Target, tRNA dimethylallyltransferase from Actinomycetota: MTSPICRRRGSSSITSPACRSRTASRARSRGSRSTGRRIPKRTVRCRQTRSFRRTQRLAGSPAPPESAPSVVAIFGPTASGKTAAAEAVADRLGGEVVSADSMQAYRGLPILTAQPKRPTRLVGIWPLSHEGSVAEYARLAHAEVDELVGGGRTPVVAGGTGLYLRAALADLELPPAPGRELRTHWERVYDRLGADRAYAVLADRDPDAAARLHPNDRRRVVRALELTELGSSLRPDTDRLWTSDTRHPTVVFGLELPRDVLRARIERRAQAMFAAGVVHEVRAALAQPISTTAVHALGLREIADLSSDEALAALSLRTWRYAAYQRKWMRRIPGLVSVNGDRAADEIANDIVEMASARQRLPARRAG

Starting minibinder, 75 residues: MKTLYELLQDLLMIQDEEEFDEAIEDFIEKVKEDEELYAYLEDPIEDLEEEGPFTDEGEDILEYIEFIVDIKYGP

The target site combines a nonpolar patch (V134, L163, L172, L174, P175) with two basic regions. One, around R183, R219 and R220, faces binder helix 3. The other, where R321, K328 and R332 flank the aromatic Y325 and W329, faces binder helices 1 and 4. Helix 4 also covers the nonpolar patch. All structures and outcomes are computed predictions, not measurements.

Each variant is compared with the parent sequence, meaning the best design up to that point.

D70K+I71F scores above the starting design and becomes the parent sequence. Binder K70 keeps the aspartate's contact with target L163 and adds packing and a backbone-to-backbone hydrogen bond with V134. Binder F71 stays against target L172 and L174 while exchanging V134 for A135. A larger ring and a longer aliphatic stem may suit this nonpolar patch, but their contributions cannot be separated.

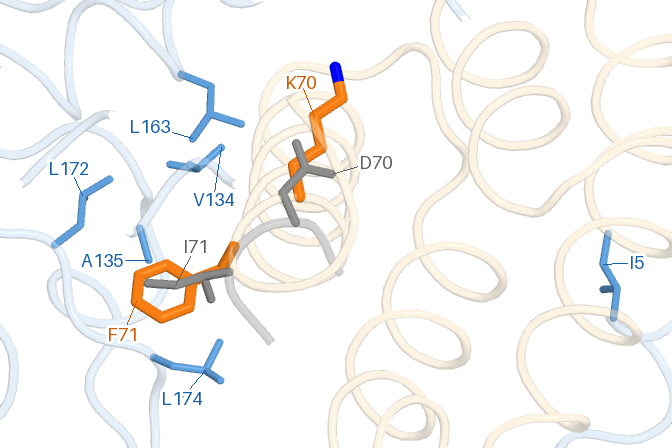
D70K+I71F beside target V134, A135, L163, L172 and L174, with old side chains gray, new ones orange and target residues blue. Dashes in these pictures mark polar contacts in a single prediction; the text follows the consensus of the predictions, so the two can differ.

F54M+I68E scores far below the parent sequence. In the parent, loop residue F54 only grazes target K328, while I68 in helix 4 rests on target L174. The variant cannot be placed reliably on the target. A carboxylate against the nonpolar patch is a plausible cause, although neither mutation is tested alone.

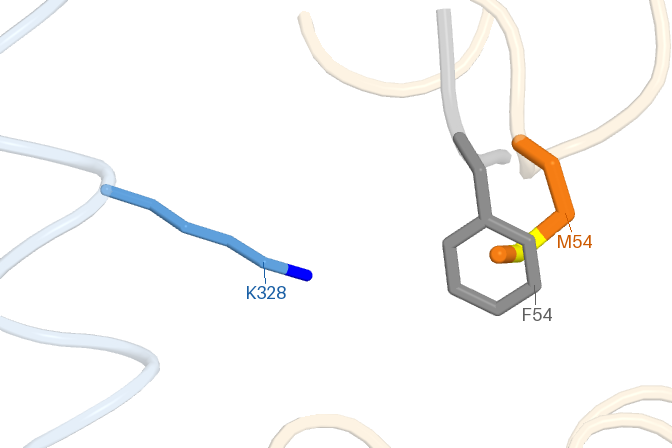
F54M near target K328, with the variant laid onto the parent's pose.

F54S leaves the modelled interaction about as strong as before. Serine gives up the marginal contact with target K328 and forms no stable replacement. The ring thus seems dispensable, which points toward I68E as the likelier problem in the preceding pair.

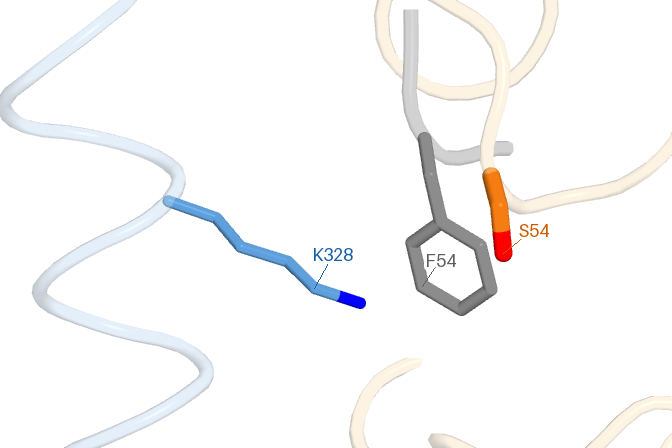
F54S near target K328.

E66D scores about level with the parent sequence. In helix 4, E66 lies against target L163 and hydrogen-bonds to Y325, whereas the shorter aspartate hardly reaches either. New contacts elsewhere, including binder D60 with target D239 and R332, may compensate.

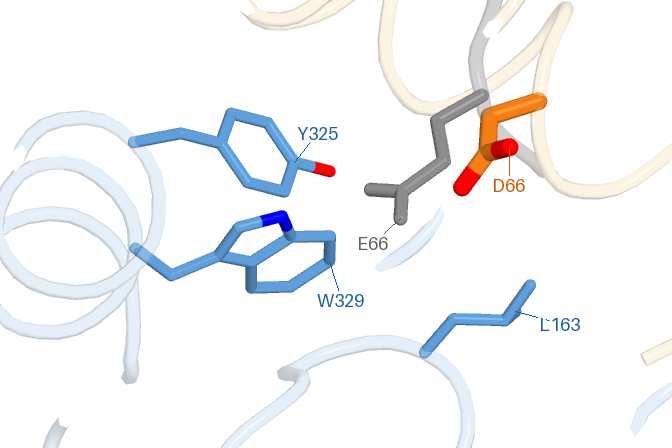
E66D with target L163, Y325 and W329.

With D43G+E66F, the modelled interaction gets much weaker. Binder D43 in helix 3 forms salt bridges with target R183, R219 and R223, while glycine only brushes R219. Binder F66 loses the hydrogen bond to target Y325, and the binder adopts a different pose. Stripping an acid from the arginine cluster is probably costly, and glycine may loosen the helix, but either mutation could contribute.

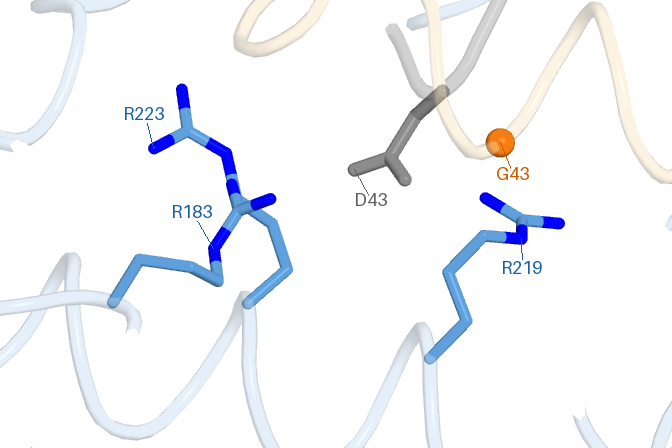
D43G with target R183, R219 and R223.

E50W makes little difference to the score. The helix 3 glutamate pairs with target R219 and R220, whereas tryptophan lies against target R38 in a shifted pose. These salt bridges appear expendable, perhaps because neighbouring binder acids serve the same arginines.

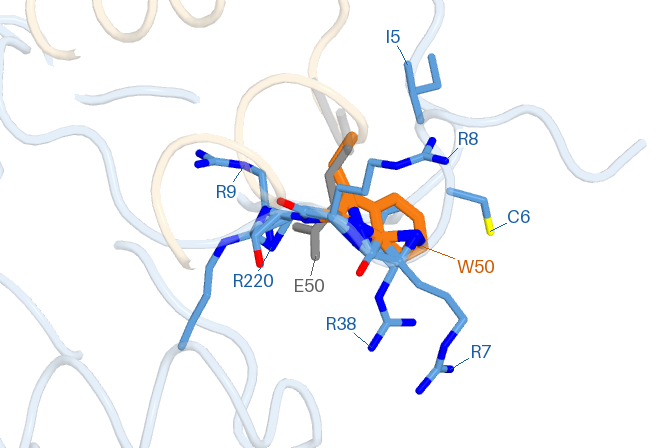
E50W near target R38 and R220, with the old binder laid onto the new pose.

E57K scores above the parent sequence and is carried forward. Neither side chain at this helix 4 position makes a lasting contact with the target. The pose shifts, and target R321 gains a backbone hydrogen bond with binder M13 and packing with binder Q15. The benefit appears indirect, as local contacts do not explain it.

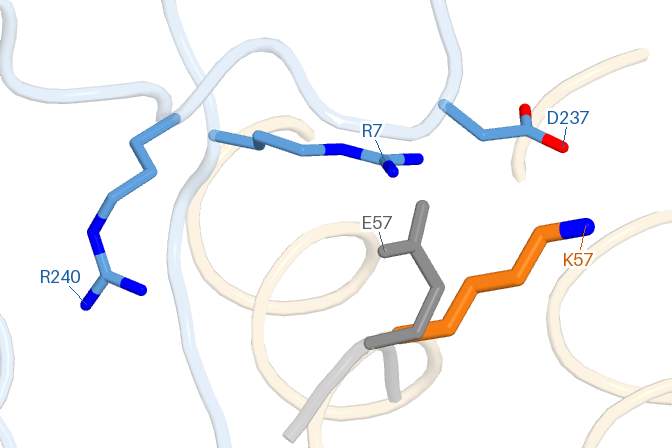
E57K with target R7, D237 and R240.

L11I+I61R scores far below the new parent sequence. Binder position 11 in helix 1 has no stable target contact before or after. In helix 4, arginine replaces a similarly uninvolved isoleucine and brings positive charge close to target R220, while binder Y5 and M13 lose contacts with target H296 and R321, respectively. Charge repulsion may be responsible, though disturbed packing within the binder is also possible.

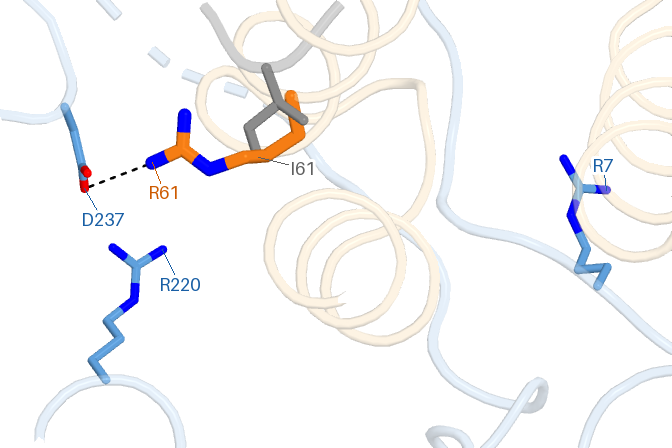
I61R with target R7, R220 and D237.

For I65V, the modelled interaction is essentially unchanged. Neither residue at this helix 4 position engages the target consistently, so trimming the side chain presumably costs the interface little.

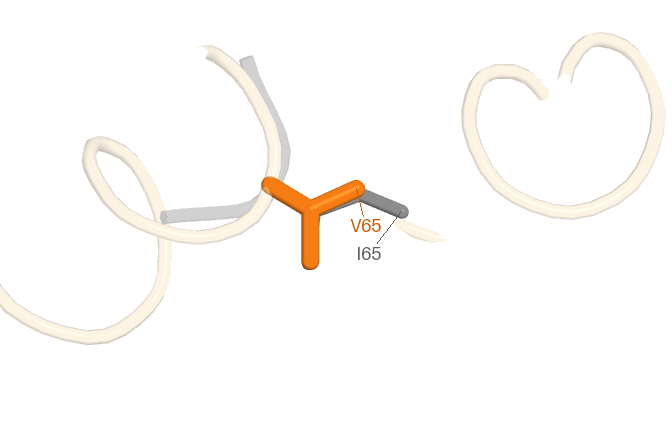
I65V, with no target residue close enough to be drawn.

Y5S+Q9T scores on a par with the parent sequence. In helix 1, S5 still meets target H296 as the tyrosine does, while T9 loses the glutamine's hydrogen bond to target R318. Neither the ring nor that bond looks essential, although new packing of binder E6 against target R301 and binder P75 against target S102 may offset a loss.

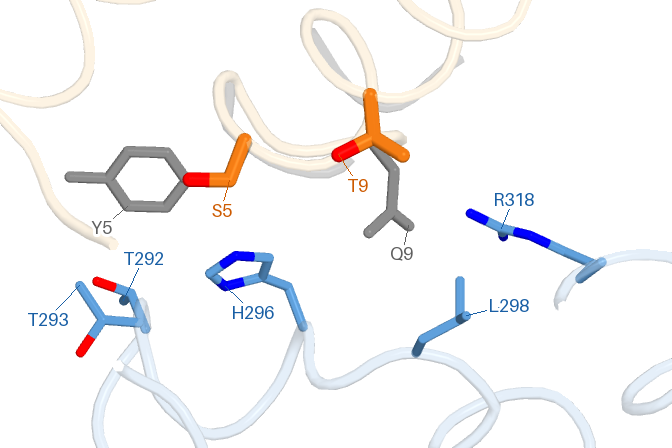
Y5S+Q9T with target T293, H296 and R318.

L12M scores about the same as the parent sequence. Leucine and methionine both sit against target Y325 from helix 1, suggesting that either nonpolar side chain can cover the ring.

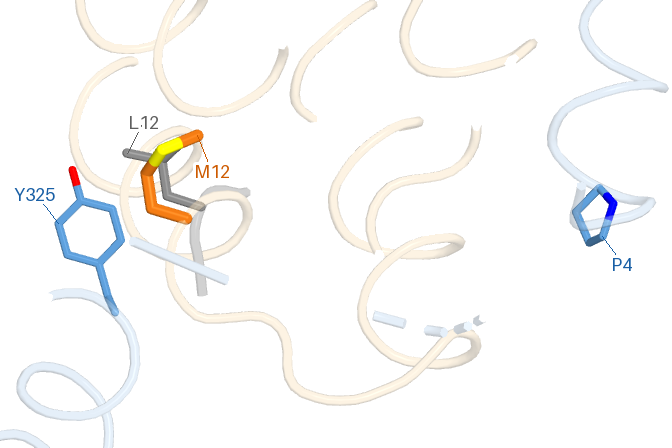
L12M with target P4 and Y325.

I61Q has little effect on the strength of the modelled interaction. Like isoleucine, glutamine forms no persistent target contact. Position 61 therefore accepts a neutral polar residue, so the drop with L11I+I61R more likely reflects arginine's charge or size, or L11I, than the removal of isoleucine.

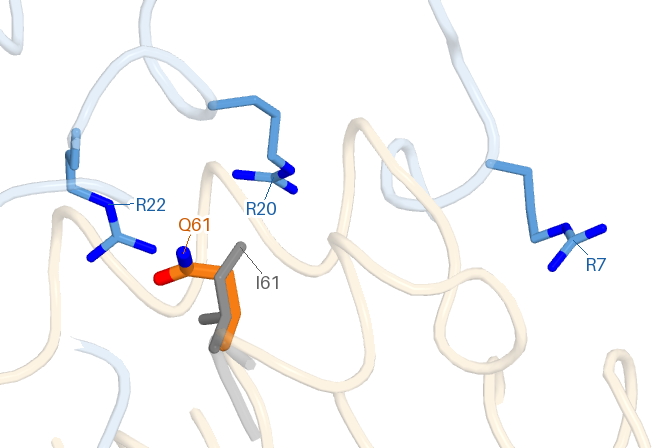
I61Q with target R7, R20 and R22.

With F67I, the modelled interaction gets weaker. From helix 4, the phenylalanine spans target L163, L172, E173 and L174. Isoleucine retains L163 and reaches L241 but loses the target's 172–174 loop. The shorter, branched side chain probably cannot cover the patch as the ring does.

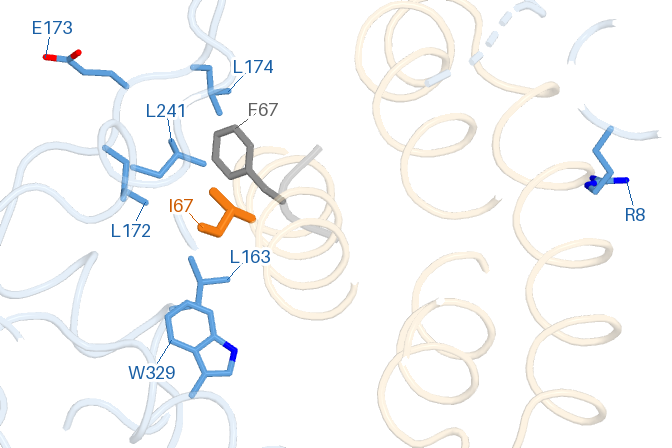
F67I with target L163, L172, E173, L174 and L241.

D56Q scores roughly level with the parent sequence. The helix 4 aspartate forms a salt bridge with target R332, and glutamine finds no regular partner. Other acids on the same helix may be enough to satisfy that arginine.

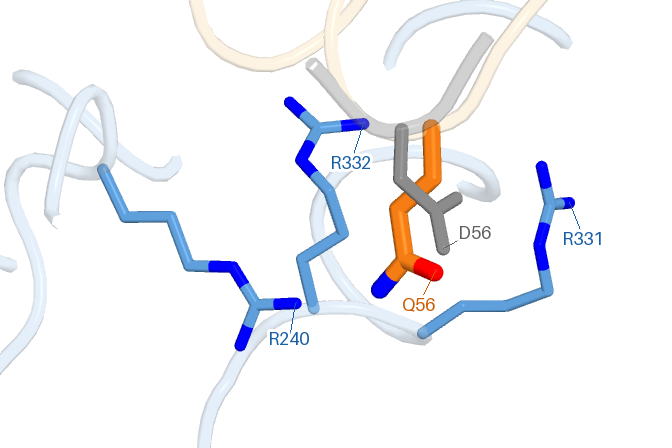
D56Q with target R240, R331 and R332.

E63F scores above the parent sequence and is retained. In helix 4, the glutamate touches target L241 and W329 and forms a salt bridge with R332. Phenylalanine gives up that bridge and settles among target W242, Y325, K328, W329 and R332. Despite its basic surroundings, this pocket seems to favor a ring, which can pack against aromatic side chains and the aliphatic stems of lysine and arginine.

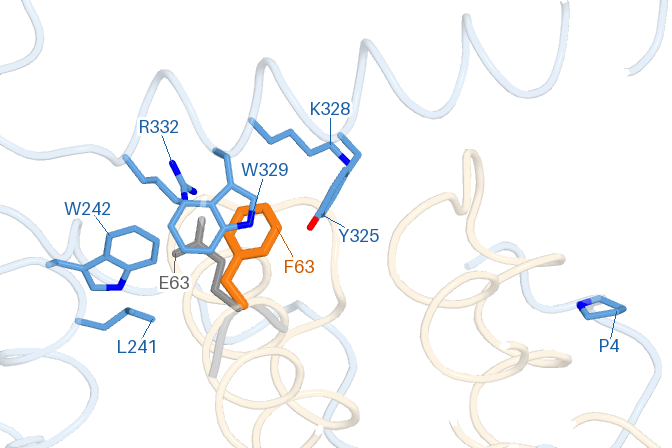
E63F with target W242, Y325, K328, W329 and R332.

The best design overall is E57K+E63F+D70K+I71F, which scores far above the start and has a confidently predicted interface.

Final sequence: MKTLYELLQDLLMIQDEEEFDEAIEDFIEKVKEDEELYAYLEDPIEDLEEEGPFTDKGEDILFYIEFIVKFKYGP

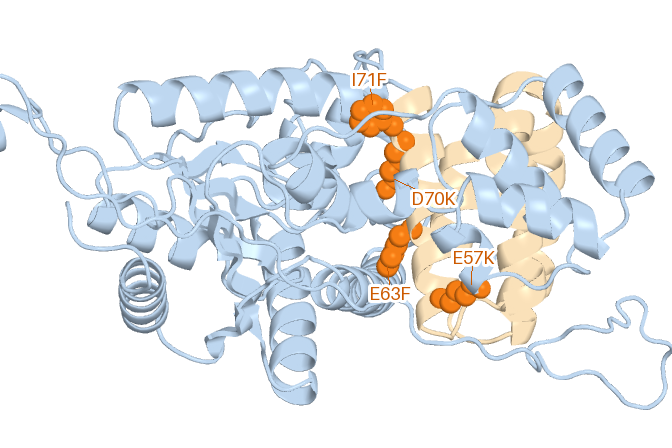
The final complex, with the target pale blue, the binder pale orange and the side chains of E57K+E63F+D70K+I71F as orange spheres.

For this target, the predictions favor large nonpolar side chains along binder helix 4: F63 in the pocket around target W329, and F67, I68 and F71 over the patch around target L172 and L174. F71 is supported only together with K70, and K57 helps without a direct contact. Around this core, binder acids meet target arginines: D43, E46 and D47 at the R219 cluster, E59 and D60 at R332, and E19 at R321. Binder L12, M13 and Y40 add packing against target Y325, Y322 and the P175 loop, respectively.

Binder positions 5, 9, 12, 50, 54, 56 and 65 tolerate some change without gain, as do position 61 with glutamine and position 66 with aspartate. The predictions disfavor replacing the ring at 67 with isoleucine. On the less direct evidence of paired mutations, they also argue against an acid at 68, an arginine at 61 near target R220, and removing the acids at 43 and 66 together.